Interviewer: The target is an archaeal 4'-phosphopantetheinyl transferase domain-containing protein: MVATRYSFINAKIFNYDTISIIMIEGIGVDIEEIQRFKTKKIEKFLNSVFTKREIAYCENKKDPSMSLAGKFCAKEAVIKASKKALSPREIEILNKKDGKVKVYISGSYKKNILCSISHTKRNAIAFVIISA

The starting nanobody, numbered sequentially along its chain, is: DVQLVESGGGLVHPGGSLRLSCAASGRTFSTLNMGWFRQAPGKDREFVAAISWSGGTTYYADSVQGRFTISRDNDKNSVYLQMNSLKPEDTAVYYCAAGYLKSGYRSPATYDYWGRGTQVTVSS

Predicted starting complex, target first:
């Protein structure tokens, strides 16, 4: 009994001491002028690029154009980082309650796609890492 | 929808110049990235040049760098390709293209709208 308990405890400690190495499969960055999203009659552009959920989220923000530009940059950054051909609408950039950006591909959350968005008054930028 | 119409093609001697125009009609020209592609007989459509929606960034295929200049005029809903020092290898149908993405701007698949093309022939 005592030796068995030590064996289990040691195995658990050994597993927790294991160093994990994450392999980067791709990176992507994109920058875009927010003015692009302030033009009139942009419905065709928005519907070609964004999902209904993304549009609804952005339209409820103080600056819808800034939010749209950020999500667009994130989609472009994902496309640049990915080895697969992805359409913009296959990529969903959603915001969780804690403010974190989560990336979905074809409806599935991709924990291995990390994304950060930032902006100024004039520009939005997004950075993406895709890990193994 | 966006409609694109190319013009300015024709027959020219080697060393000559042509200016292609692409007129866009329909919605929001000023939100579109624009590109020129060409296709010679028996070959795949190849990238020639691209310009960002604002006109602030231009890209060129290596084979045309220094000889061709892409530009745009958002007031006239037009994009242009000035082609100088033309060579027989430049003979092709030239296509105007428009799209919302810049990732993969060298790929025809990136562009959502296409013109019907204009023939350019460089021959003695």
């Amino acid at each position: 009994m005592v030796a068995t308990r030590y064996s289990f405890i040691n195995a658990k400690i050994f597993n927790y001491d294991t160093i994990s190495i994450i392999m980067i499969e791709g990176i992507g960055v994109d920058i875009e002028e927010i003015q692009r999203f302030k033009t009139k009659k942009i419905e065709k552009f928005l519907n070609s690029v964004f999902t209904k959920r993304e549009i609804a989220y952005c339209e409820n923000k103080k600056d819808p154009s800034m939010s749209l530009a950020g999500k667009f940059c994130a989609k472009e950054a994902v496309i640049k980082a990915s080895k697969k051909a992805l359409s913009p609408r296959e990529i969903e950039i959603l915001n969780k309650k804690d403010g974190k950006v989560k990336v979905y591909i074809s409806g599935s959350y991709k924990k291995n796609i990390l994304c950060s968005i930032s902006h100024t008054k004039r520009n939005a930028i997004a950075f993406v890492i895709i890990s193994a | 929808d966006v409609q694109l119409v190319e013009s300015g093609g024709g027959l020219v001697h080697p060393g000559g110049s042509l200016r292609l125009s692409c007129a866009a009609s329909g919605r929001t020209f000023s939100t579109l990235n624009m590109g020129w592609f060409r296709q010679a007989p028996g070959k795949d459509r190849e990238f020639v040049a691209a310009i960002s929606w604002s006109g602030g960034t231009t890209y060129y295929a290596d084979s045309v760098q220094g000889r061709f200049t892409i530009s745009r005029d958002n007031d006239k809903n037009s994009v242009y390709l000035q082609m100088n020092s033309l060579k027989p290898e430049d003979t092709a149908v030239y296509y105007c293209a428009a799209g919302y993405l810049k990732s993969g701007y060298r790929s025809p698949a990136t562009y959502d709208y296409w013109g019907r093309g204009t023939q350019v022939t460089v021959s003695s």

Designer: However plausible they seem, all the structures and binding effects here are predicted, not measured.

Interviewer: The first round pairs L101Y with S103D in the binder's CDR3. What happens?

Designer: L101 rests against target F72, E76 and P88, while S103 hydrogen-bonds to E76 and touches I79 and K80. The pair is computed to be strongly unfavorable, and no reliable pose emerges. Aspartate may be repelled by E76, but neither swap can be blamed separately.

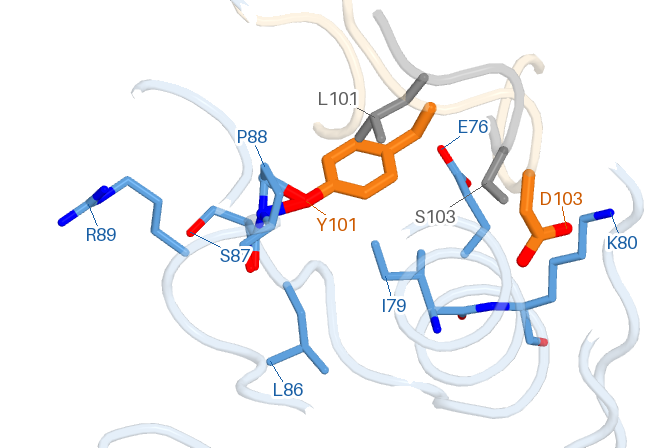
L101Y and S103D near target E76, I79, K80 and P88, with old side chains gray, new ones orange and target residues blue. Only one of the repeated predictions is pictured each time, with dashes for its possible hydrogen bonds; the text counts only contacts that most of the models share.

Interviewer: What about N33R, in CDR1?

Designer: N33 only grazes target R36. Predicted affinity is lower, with no dependable model of the complex. A long, positive side chain may sit poorly beside another arginine.

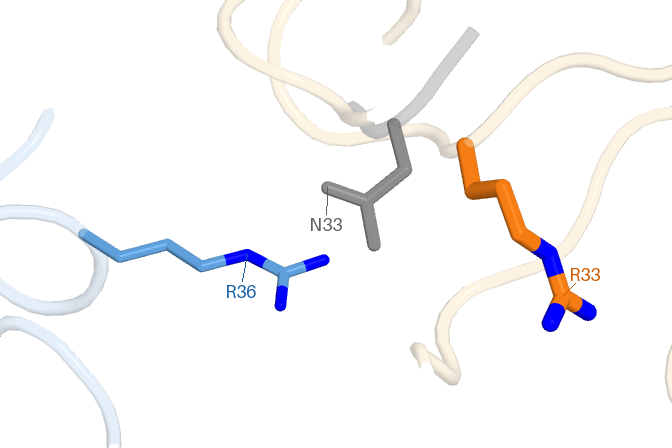
N33R beside target R36.

Interviewer: And G99V, in CDR3?

Designer: G99 also just brushes target R36. The swap is heavily disfavored by the calculation, and the binder's placement becomes uncertain. Perhaps the loop needs glycine's small size or backbone freedom.

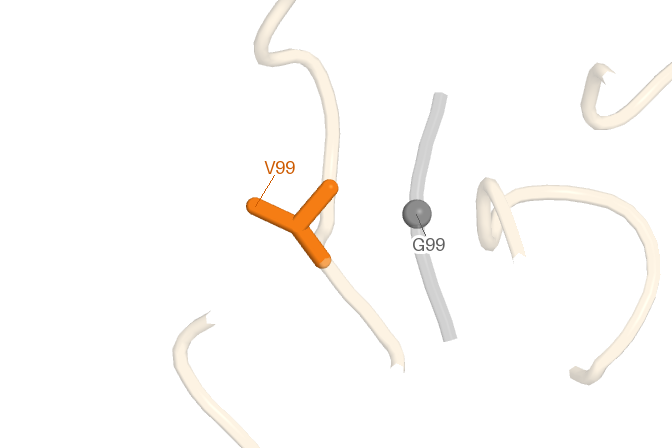
G99V, with no target residue close enough to draw.

Interviewer: How does N33D fare?

Designer: It puts an acid where asparagine lightly meets target R36. This is expected to be a much weaker binder, with no trustworthy pose. Since both charges lose here, simple attraction or repulsion cannot be the whole explanation.

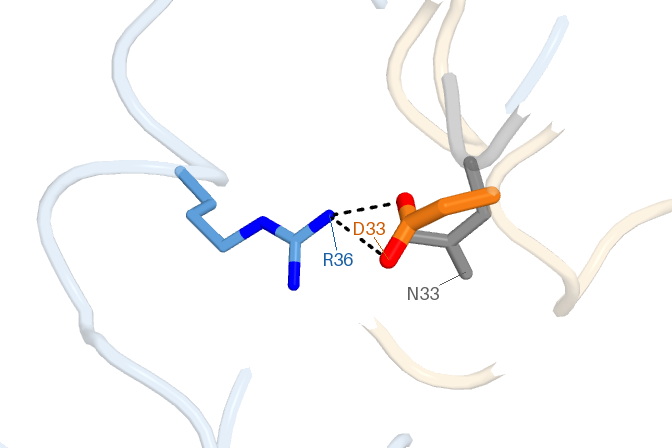
N33D beside target R36.

Interviewer: What does S54G do in CDR2?

Designer: S54 makes marginal contact with target E33. The swap is computed to be unfavorable and leaves the binding mode unresolved. Glycine might make the loop too flexible.

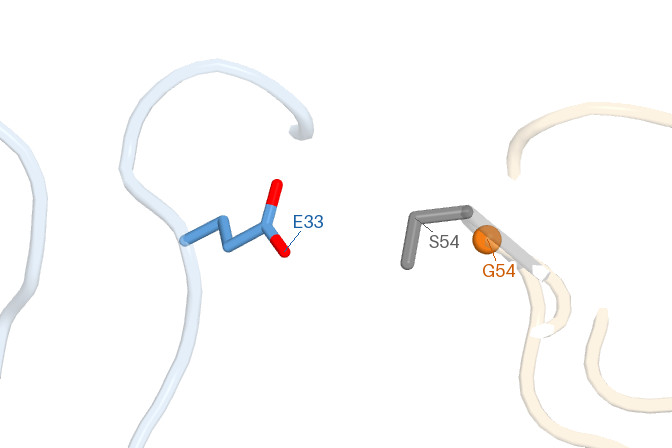
S54G beside target E33.

Interviewer: Suppose S52R and Y100H go in together?

Designer: S52, in CDR2, has no lasting contact. Y100, in CDR3, lies against target F45 and S48 and makes a backbone hydrogen bond to R36. Predicted affinity is far lower, and no clear pose forms. Histidine may cover that helical patch less well, or arginine may crowd CDR2; this round cannot separate them.

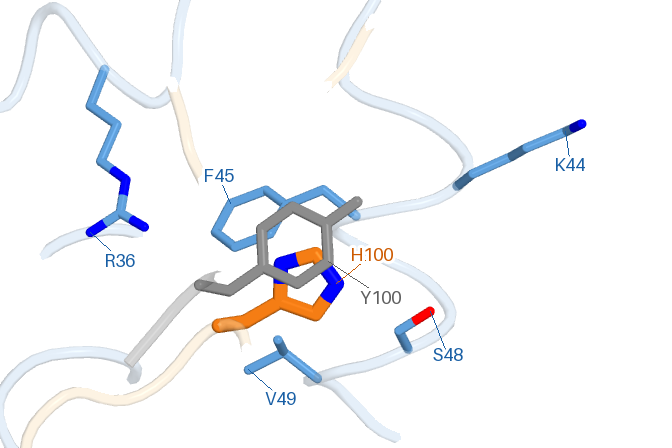
Y100H near target R36, F45, S48 and V49.

Interviewer: What about S54I?

Designer: This again replaces the serine that skims target E33. It is strongly disfavored by the calculation, without a credible pose. Taken with glycine, it suggests that a small polar side chain suits this turn.

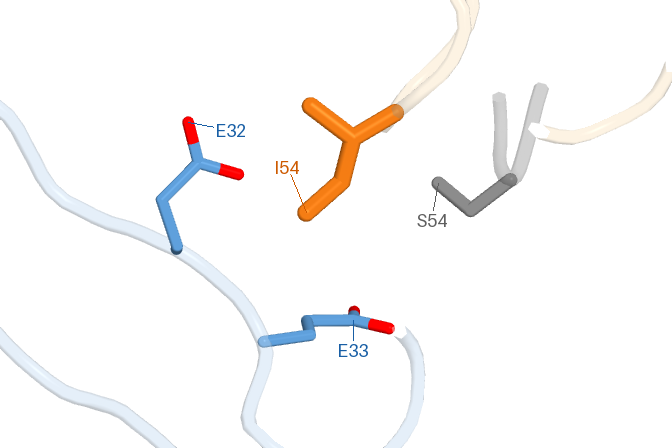
S54I near target E32 and E33.

Interviewer: And W53Y with S103N?

Designer: W53, in CDR2, hydrogen-bonds to target E32 and leans on E33, Q35 and R36, while S103 hydrogen-bonds to E76. The variant is expected to be a weaker binder, so the starting sequence remains the working design. Either swap could disturb those bonds, but the pose is too uncertain to tell.

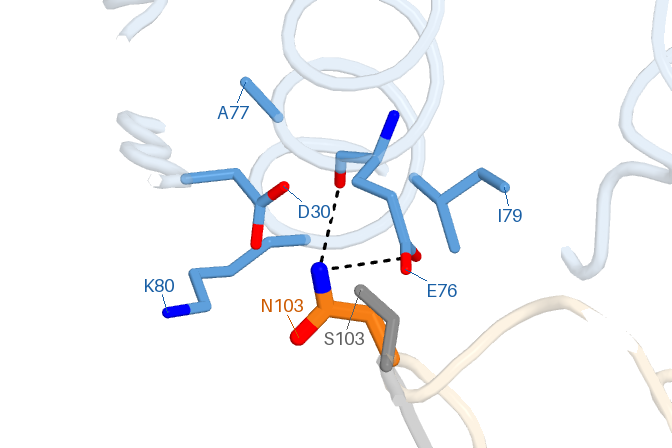
S103N near target D30, E76, I79 and K80.

Interviewer: The next round combines S30R and L101F. How does it go?

Designer: Binder S30, in CDR1, hardly reaches target T39, and L101 sits against F72, E76 and P88. Predicted affinity is higher, and both swaps enter the working design. F101 keeps leucine's partners and adds V49 and K75. R30 makes no stable contact, while binder T28 now meets target K44. Phenylalanine plausibly fills a largely hydrophobic pocket better, though its effect is not isolated.

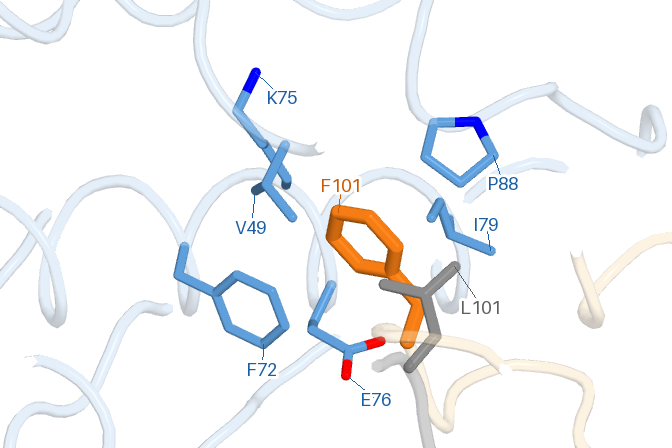
L101F among target V49, F72, K75, E76, I79 and P88.

Interviewer: On that background, what does N33G do?

Designer: It removes the side chain that grazes target R36. The swap is computed to be unfavorable and is dropped. G33 has no persistent contact. Binder K102 and D112 gain salt bridges to target E76 and R89, respectively, but W53 loses target E33, and K102 loses its hydrogen bond to the target's I31 backbone. These mixed changes do not settle the cause. With arginine and aspartate also disfavored, asparagine may support the local loop shape.

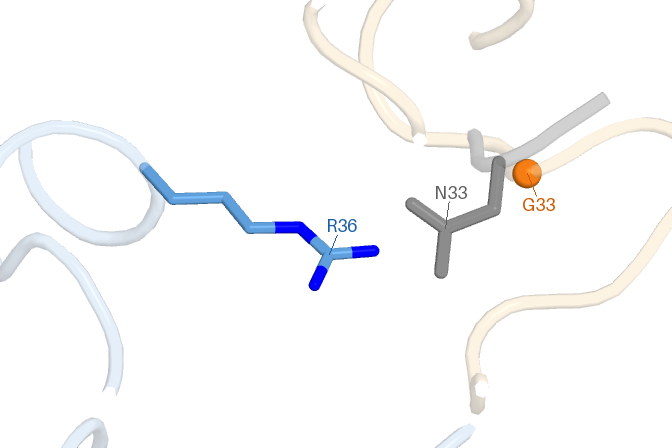
N33G beside target R36.

Interviewer: How about A109V, in CDR3?

Designer: A109 has no consistent contact with the target. The swap is favored by the calculation and joins the working design. V109 reaches the target's loop at A85, L86 and S87, so its larger nonpolar side chain probably covers surface that alanine leaves open. Elsewhere, binder K102 gains a salt bridge to E76 but loses its bond to I31, binder D1 loses its salt bridge to K44, and W53 parts from E33.

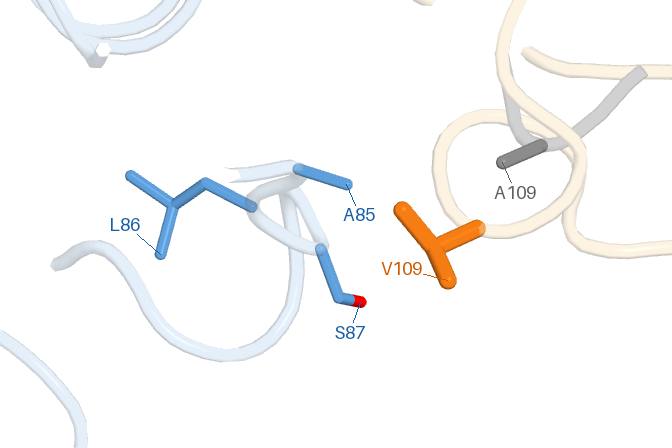
A109V beside target A85, L86 and S87.

Interviewer: What happens with S103N alone?

Designer: S103 hydrogen-bonds to both the backbone and side chain of target E76, and nestles against E76, I79 and K80. Predicted affinity is lower, so serine stays. Asparagine keeps the bonds involving backbone atoms and still touches I79 and K80, but loses the bond between side chains and the close fit against E76. Binder K102 also loses its salt bridge there. Serine's short hydroxyl seems better placed than a longer amide.

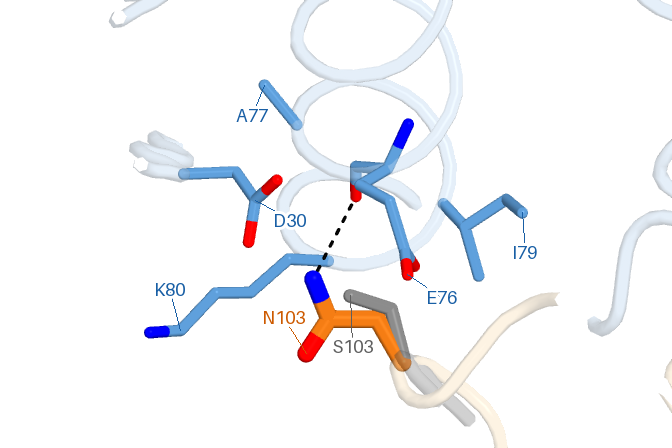
S103N near target E76, A77, I79 and K80.

Interviewer: And T28H, in CDR1?

Designer: In the working design, T28 only skims target K44. Predicted affinity is essentially unchanged, and threonine is kept. H28 finds no steady partner, although binder Y100 gains a hydrogen bond to target S48. This peripheral position probably contributes little.

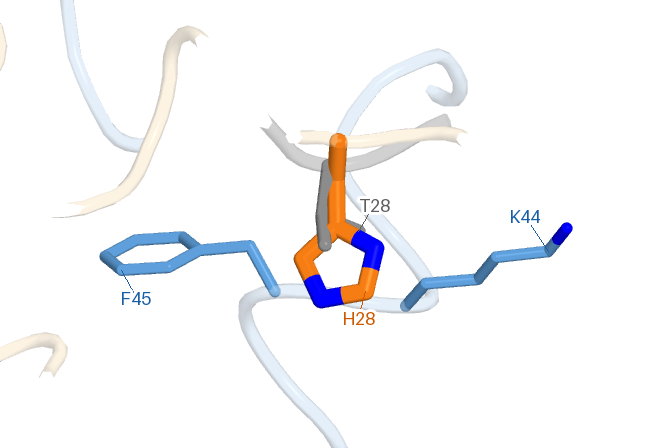
T28H near target K44 and F45.

Interviewer: What does S103K do?

Designer: It replaces the serine tucked against target E76, I79 and K80. The result is expected to be a far weaker binder, with no reliable pose. Lysine could in principle pair with E76, but together with the asparagine result, this suggests that size and hydrogen-bond geometry matter more than charge.

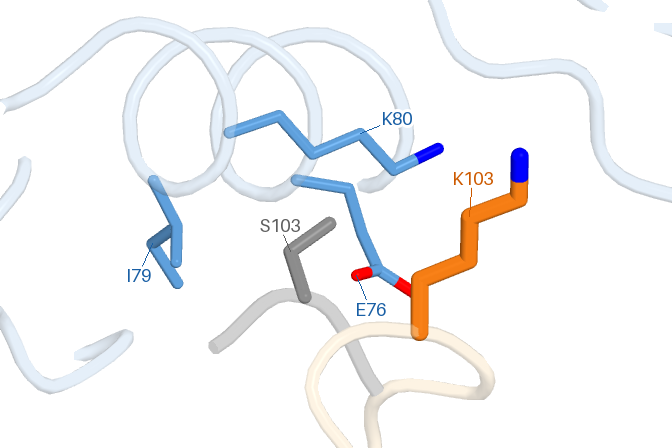
S103K near target E76, I79 and K80.

Interviewer: And W53D?

Designer: By now, W53 rests only against target R36. The swap is computed to be favorable and is carried forward. D53 forms a salt bridge with R36. A charge pair likely makes better use of that arginine than a bulky ring that has lost its other contacts.

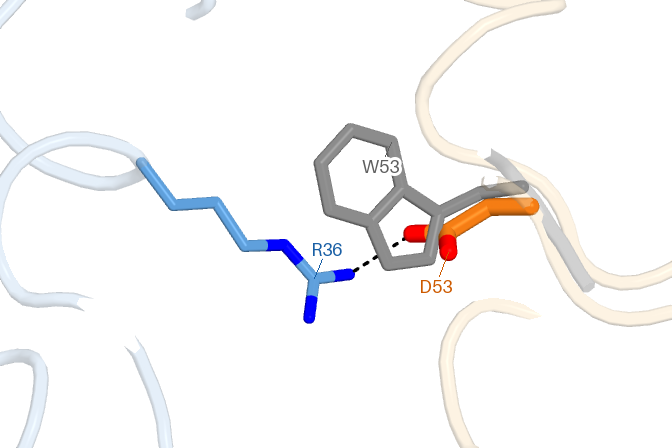
W53D beside target R36.

Interviewer: Which design is best overall?

Designer: The one carrying S30R, W53D, L101F and A109V. Its predicted affinity is far higher than the starting nanobody's, and its interface is modelled with confidence: DVQLVESGGGLVHPGGSLRLSCAASGRTFRTLNMGWFRQAPGKDREFVAAISDSGGTTYYADSVQGRFTISRDNDKNSVYLQMNSLKPEDTAVYYCAAGYFKSGYRSPVTYDYWGRGTQVTVSS

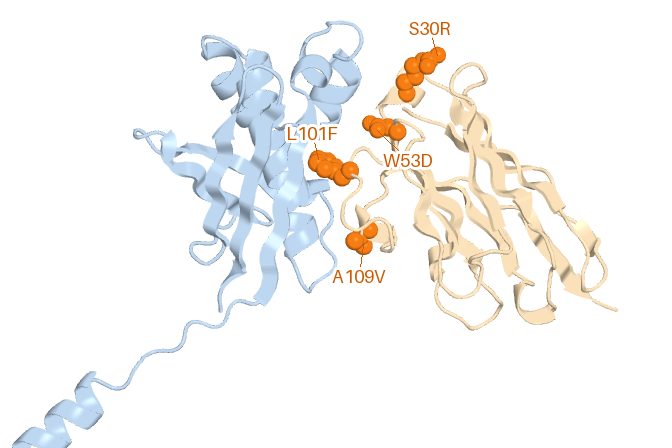
The whole final complex, with the target pale blue, the binder pale orange and side chains that differ from the start as orange spheres.

Interviewer: So what does this target want from a binder?

Designer: The predictions favor an interface carried mainly by CDR3. Aromatic Y100 covers target F45, S48 and V49, and F101 fills the pocket lined by V49, F72, K75, E76, I79 and P88. Positive K102, never itself varied, pairs with the target's acidic D30, E32 and E76, while small, polar S103 hydrogen-bonds to E76.

Around that core, they favor a modest hydrophobic side chain at binder position 109, against target A85 to S87, and an acid at 53, facing R36. In the final model, binder D1 and D112 also form salt bridges with target K44 and R89, and binder T28 and T31 touch K44 and F45.

They disfavor longer side chains at binder position 103, and the replacements tried at N33, S54 and G99, which scarcely touch the target but may shape the loops. A nearby opposite charge is not enough by itself: predicted affinity is higher with W53D, yet far lower with N33D or S103K.